Side-chain swaps in a minibinder for adenosylcobinamide kinase

The target is adenosylcobinamide kinase from Roseburia, or possibly one domain of it: MEGRLELVIGGRAQGKSAYVKKKYPNAVCLDEKDLTEDGRLPVGDQTQDIILWDHFHLCVRNWQQAGMTMDEMQDRIEAICRACRHLVIISDEVGNGIVPLQKGDRVYRDLVGNLLIGIASKAERVDRIICQIPQQIK

The starting binder is: MNSEELKQYFFEVYAEFQEYMERMEELQEEALDNGDEELYQELYGEMEEEEARKDAELYEIYMMIMAAEEAEAAQ

In silico complex, binder last:
């Protein structure tokens, strides 16, 4: 049985988490503060729950700071997707148009963007939240 | 306009803004690649001004959507 994957994106403070929590009020919410020391999300083997993976972009920042390659990050994401019957990934779209002056911030922006493209290609549904208003883009 | 028509308008305004920002991002990336700090800062200022205008415009439409939804829920 294939698991369900949804992606919810938008700018900072656009109401992404509130939207998803209202849609799935009994979901288990995990975020970057739940990452283990080796950068794993503790989803366990109980895949019957709807899992909300909030602050995906901050998990990526932590992984980058820990020296993970993009391939390693993709493997981690894939493993989590396989462990969940229903996963909703919630992320800022890092880089809200103005180009960061610092190169390191641009590298981070591009990293998150590339990972989100990969997630969106696998997701059955993608929503963008703008001022608390959802727009289905897939 | 009903709430659905207002939401469509809202997303059209947002899409036009995103197209503008994408073009400006390309110009800023080029300015940085060329070491043209003066152009980078000029573009930065223009983008900040447009963000402020668009944020206000989108918020105004958002308020119209909320009012329309409230009126429709009261029918």
């Amino acid at each position: 049985m294939e698991g369900r994957l949804e992606l919810v994106i938008g700018g900072r403070a656009q109401g992404k988490s509130a939207y998803v929590k209202k849609k799935y009020p009994n979901a288990v919410c995990l975020d970057e503060k739940d990452l283990t020391e080796d950068g794993r999300l503790p989803v366990g083997d109980q895949t019957q729950d709807i899992i909300l993976w909030d602050h995906f972009h901050l998990c990526v920042r932590n992984w980058q700071q820990a020296g993970m390659t993009m391939d390693e990050m993709q493997d981690r994401i894939e493993a989590i997707c396989r462990a969940c019957r229903h996963l909703v990934i919630i992320s800022d779209e890092v880089g809200n148009g103005i180009v960061p002056l610092q190169k390191g911030d641009r590298v981070y922006r591009d990293l998150v963007g590339n990972l989100l493209i990969g997630i969106a290609s696998k997701a059955e549904r993608v929503d963008r939240i703008i001022c608390q208003i959802p727009q289905q883009i897939k | 306009m009903n709430s659905e028509e207002l939401k469509q308008y809202f997303f059209e305004v947002y899409a036009e803004f995103q197209e503008y920002m994408e073009r400006m991002e390309e110009l800023q990336e080029e300015a940085l690649d060329n070491g043209d700090e003066e152009l980078y800062q000029e573009l930065y200022g223009e983008m900040e001004e447009e963000e402020a205008r668009k944020d206000a415009e989108l918020y105004e439409i958002y308020m119209m959507i909320m009012a329309a939804e409230e009126a429709e829920a009261a029918q």

All structures and effects described here are computed predictions, not measurements.

Following L32G+Y40P, the complex shows severely impaired predicted binding. In the starting design, Leu32 lies against the target's Arg106, while Tyr40 hydrogen-bonds to the backbone of the target's Val99 and Leu101. Glycine and proline can supply neither interaction and both destabilize helices, which may explain why the variant finds no reliable placement.

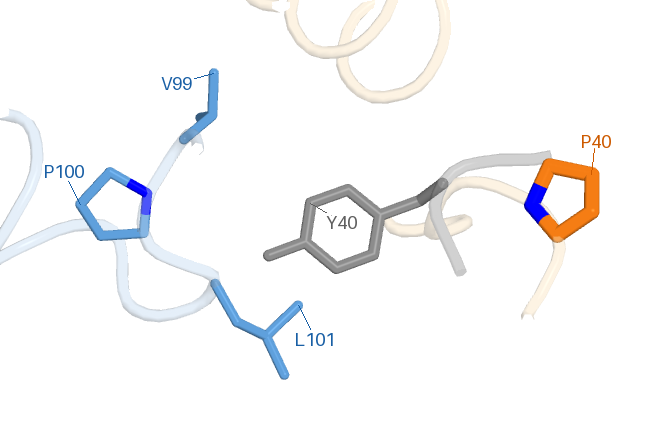
Y40P overlaid on the earlier pose near Val99, Pro100 and Leu101, with the old side chain gray, the new one orange and target residues blue. Dashes in these pictures mark polar contacts in a single prediction; the text goes by what most predictions agree on, which may be fewer bonds.

The binder with F10I+L32Q should bind far less avidly than the starting design, which remains the working design. The Phe10 ring covers the target's Ile130, Cys131 and Ile133. Isoleucine offers less surface there, and glutamine makes position 32 polar. Either could account for the uncertain docking.

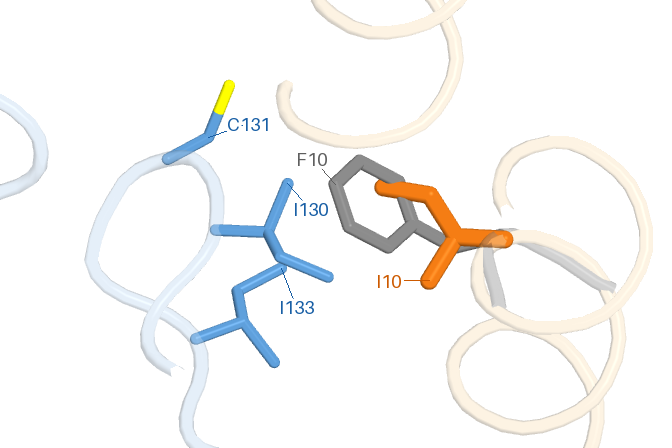
F10I overlaid on the earlier pose beside the target's Ile130, Cys131 and Ile133.

For F11H+Y14W, the prediction is a major setback. The binder's Phe11 rests on the target's Ile130, Ile133 and Gln135, and Tyr14 on Arg128 and Ile130. Both positions stay aromatic, yet the model cannot settle on a complex. Histidine may be too polar, or tryptophan too bulky.

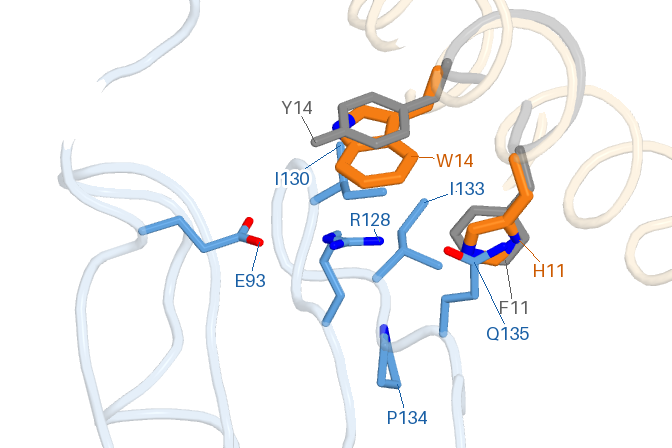
F11H+Y14W overlaid on the earlier pose near the target's Arg128, Ile130, Ile133 and Gln135.

What E25T+E29D does is sharply reduce predicted binding. The binder's Glu25 hydrogen-bonds to the backbone of the target's Gly97, Glu29 forms a salt bridge with Arg109, and both touch Val99. The shorter replacements may fall short of these partners, though no dependable structure emerges to show it.

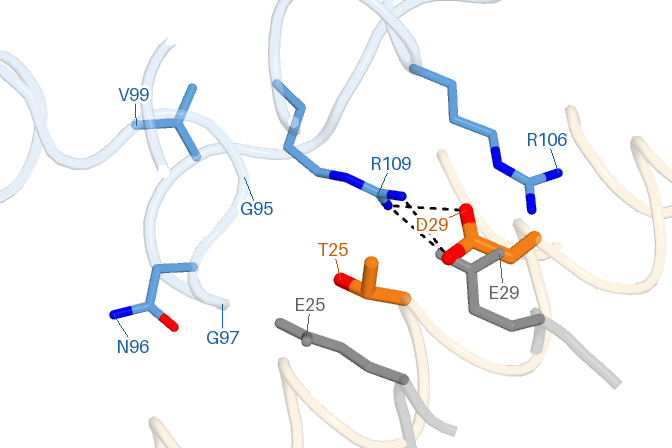
E25T+E29D with the target's Gly97, Val99 and Arg109.

F11I+Q28K is judged strongly unfavorable for predicted binding, and its position on the target is unresolved. Besides removing the Phe11 ring, it replaces Gln28, which leans on the target's Val99 and hydrogen-bonds to its backbone. Lysine, unlike an amide, cannot accept a hydrogen bond, and its charge may be unwelcome near the target's Arg109.

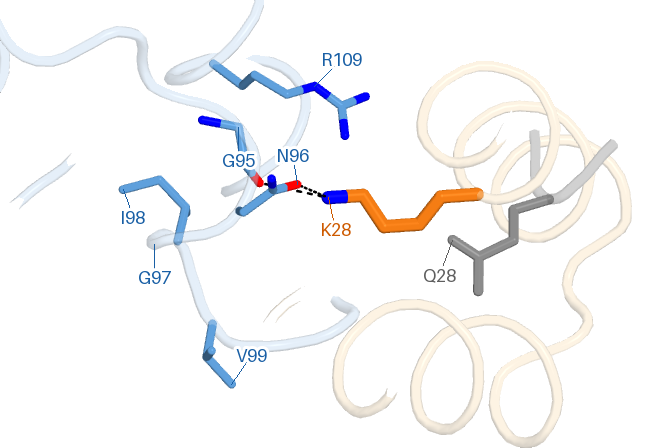
Q28K with the target's Ile98, Val99 and Arg109.

With E25I, predicted binding improves. The binder gives up its hydrogen bond to the target's Gly97, but isoleucine still contacts Gly97 and Val99 and also reaches Asn96. Covering this loop with a nonpolar side chain probably costs less than stripping water from a carboxylate. This variant becomes the working design.

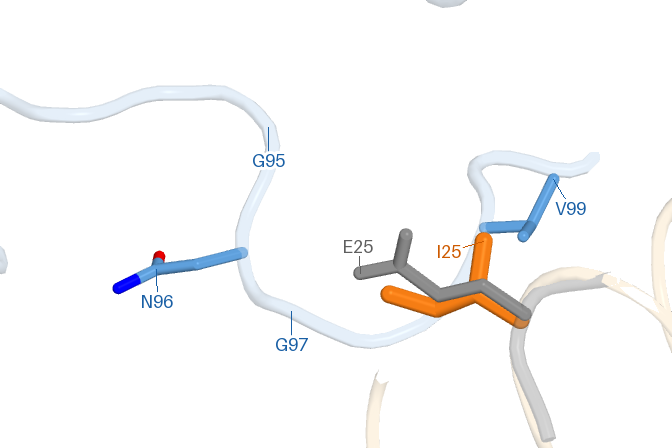
E25I with the target's Asn96, Gly97 and Val99.

Following E29Q+E51I, modelled binding falls steeply and no credible complex forms. Glutamine keeps the length of the binder's Glu29 but lacks the charge that pairs with the target's Arg109. Since Glu51 also changes, beside the target's Ile98, the salt bridge is only one suspect.

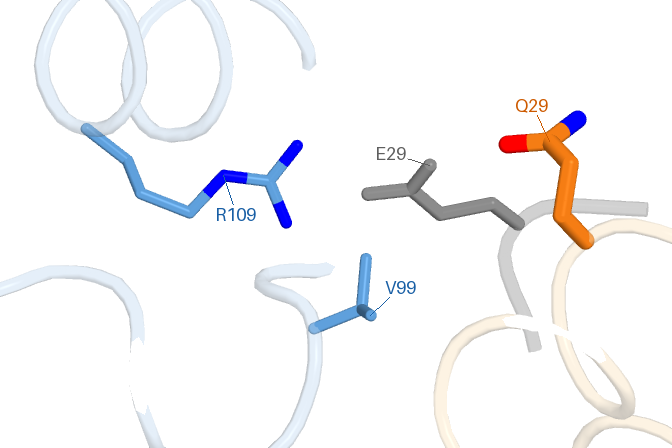
E29Q overlaid on the earlier pose near the target's Val99 and Arg109.

The binder with E29D+L32M should bind much more weakly than the working design. Both swaps look conservative, but the docking becomes unreliable. Aspartate may hold its charge too far from the target's Arg109, and flexible methionine may fit Arg106 less well than leucine does.

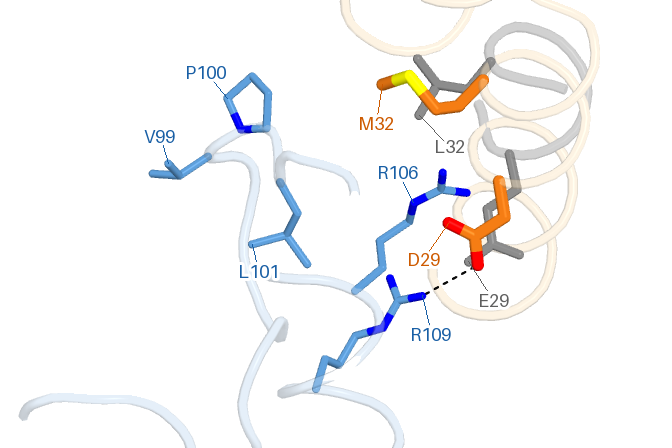
E29D+L32M with the target's Val99, Arg106 and Arg109.

L32W+E51S amounts to a large predicted setback, with no well-defined binding mode. Tryptophan could crowd the space that Leu32 fills beside the target's Arg106, while serine is probably too short to reach the target's Ile98. The two effects cannot be separated.

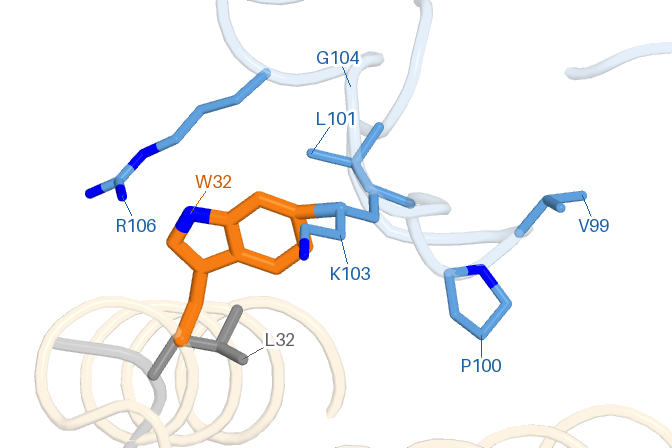
L32W with the target's Pro100, Leu101 and Arg106.

The effect of F11Y is to reduce predicted binding. Tyrosine keeps the ring's contacts with the target's Ile130, Ile133 and Gln135, and adds a hydrogen bond to the Pro134 backbone. Far away, however, the binder's Ile25 separates from the target's Asn96 and Gly97. Accommodating the hydroxyl may shift the whole binder, outweighing the new bond.

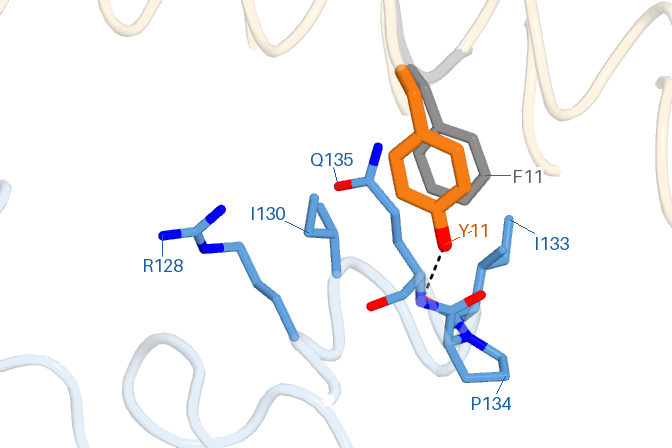
F11Y with the target's Ile130, Ile133, Pro134 and Gln135.

The computed verdict on E51D is unfavorable. Glutamate reaches the target's Ile98, whereas aspartate, one methylene shorter, makes no lasting contact. The binder's Ile25 again leaves Asn96 and Gly97 on the target. Because the charge is unchanged, reduced reach or aspartate's poorer fit in a helix may be responsible.

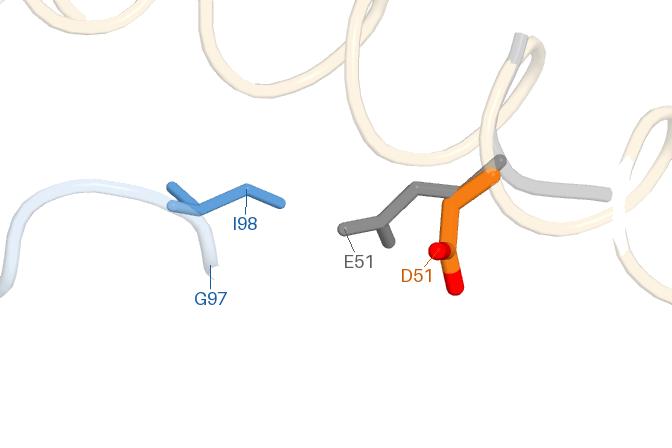
E51D with the target's Gly97 and Ile98.

With Y40N, predicted binding suffers. Asparagine only grazes the target's Pro100, Leu101 and Arg106, and tyrosine's backbone hydrogen bonds to Val99 and Leu101 disappear. The binder's Met21 moves from the target's Gly97 to Ile98 and its Tyr44 meets Leu101, while Ile25 loses Asn96 and the Glu29 salt bridge breaks. The long ring of Tyr40 appears to help hold this end of the interface in register.

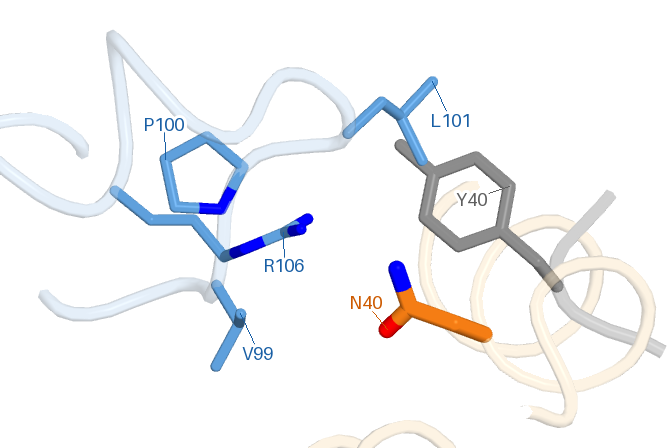
Y40N with the target's Val99, Pro100, Leu101 and Arg106.

Following Q18M, the complex shows impaired predicted binding. The binder's Gln18 only brushes the target's Asn96, whereas methionine settles against it and Ile25 loses its own contact there. One contact seems to replace another, which does not clearly explain the decline.

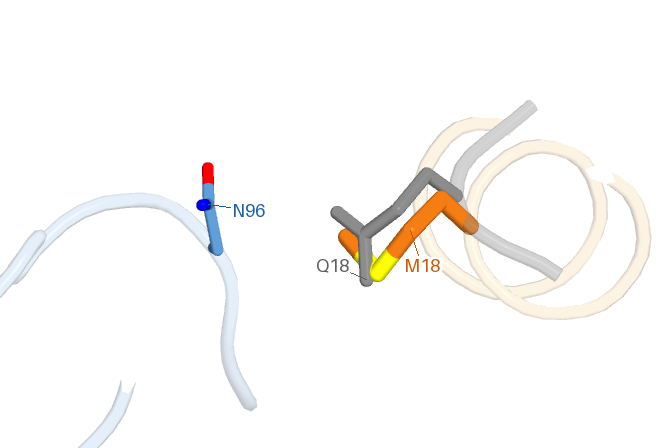
Q18M with the target's Asn96.

The binder with E29D+L32I should bind far less avidly than the working design, and it cannot be placed with confidence. Isoleucine branches closer to the backbone than leucine and may meet the target's Arg106 differently. Every variant carrying Asp29 has fared this badly, which casts suspicion on its shorter reach toward the target's Arg109, although it never appears alone.

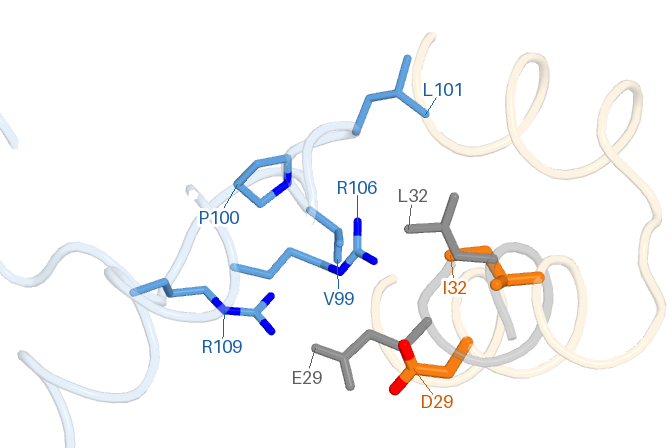
E29D+L32I overlaid on the earlier pose near the target's Val99, Arg106 and Arg109.

For Y44A+Y62K, the prediction is a major improvement. The binder's Tyr62 simply lies against the target's Cys131, Gln132 and Ile133. Lysine keeps the Ile133 contact and hydrogen-bonds to Gln132 and the Cys131 backbone. At position 44, alanine still touches the target's Ile98 with much less bulk. Elsewhere, the binder's Phe11 gains the target's Pro134, while Ile25 loses Gly97 and Glu51 loses Ile98. The new hydrogen bonds, a closer fit around Ile98, or both could explain the gain. Both swaps join E25I in the working design.

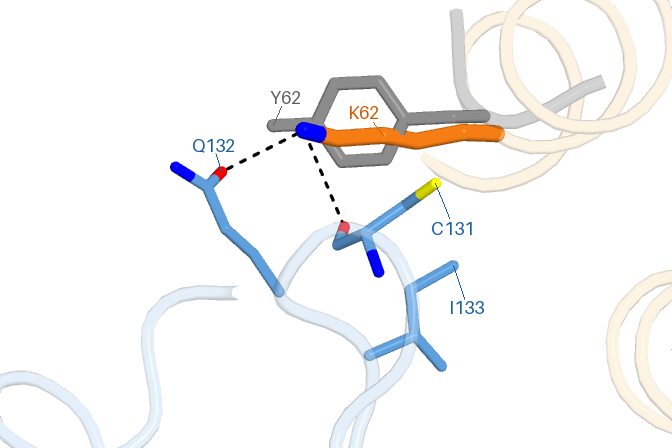
Y62K with the target's Cys131, Gln132 and Ile133.

What I65H does is weaken predicted binding. Isoleucine and histidine alike only skim the target's Ile133, so the contacts leave this result unexplained.

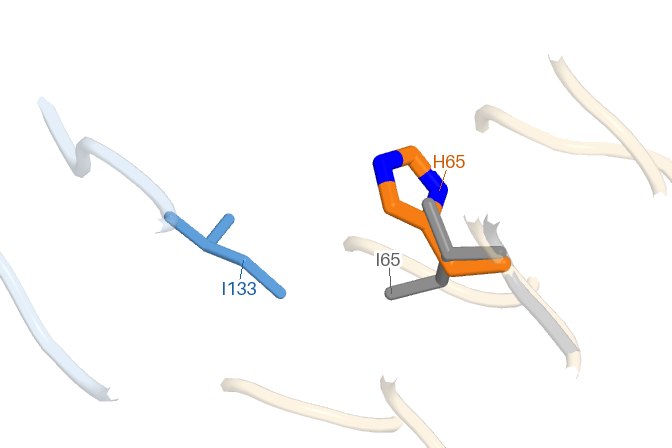
I65H with the target's Ile133.

Y14V+A44S is judged unfavorable for predicted binding. Valine keeps the contact with the target's Ile130 but, unlike tyrosine, does not reach Arg128. Serine still touches the target's Ile98, now placing a hydroxyl beside a hydrocarbon side chain. Either the lost coverage or the added polarity could be the cause.

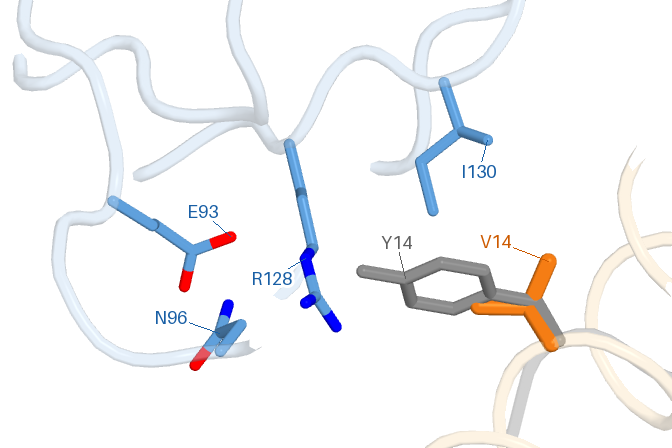
Y14V with the target's Arg128 and Ile130.

The best design overall carries E25I+Y44A+Y62K. It is predicted to bind far better than the starting design, with a confidently modelled interface: MNSEELKQYFFEVYAEFQEYMERMIELQEEALDNGDEELYQELAGEMEEEEARKDAELYEIKMMIMAAEEAEAAQ

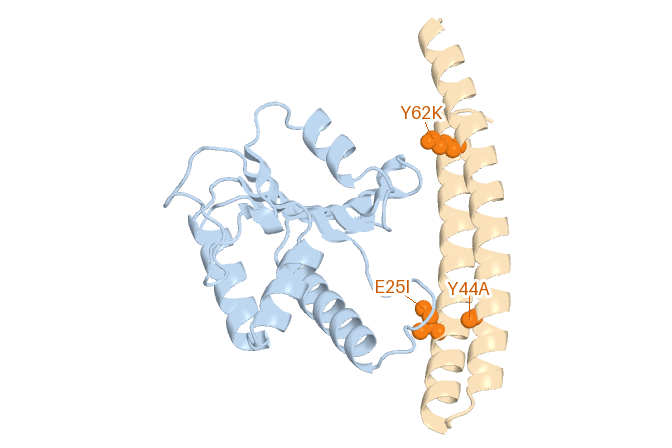
The final complex, with the target pale blue, the binder pale orange and side chains that differ from the start as orange spheres.

The predictions favor a binder that grips two regions of this target. Along the target's strand and turn from Arg128 to Gln135, they favor Phe10, Phe11 and Tyr14 on the binder's first helix, spreading their rings over Ile130, Ile133 and their neighbors. From the second helix, Lys62 supplies hydrogen bonds at the target's Cys131 and Gln132.

At the target's loop from Gly97 to Leu101, the predictions favor nonpolar cover combined with hydrogen bonds to the backbone. The binder's Met21 meets Gly97, Ile25 meets Val99, and Ala44, Met47 and Glu48 flank Ile98, while Gln28 and Tyr40 supply the hydrogen bonds. Nearby, the binder's Glu29 pairs with the target's Arg109, and Leu32 rests on Arg106. Support for small Ala44 and for Lys62 comes from their joint introduction, and binder positions 10, 14, 28, 29 and 32 were likewise changed only in pairs.

The predictions argue against adding a hydroxyl to the binder's Phe11, shortening Tyr40 or Glu51, and introducing Met18 or His65. They also caution against disturbing Glu29 and Leu32, even with similar residues. An extra local contact is not enough to recommend a swap, which is best judged by how the whole binder sits on both regions.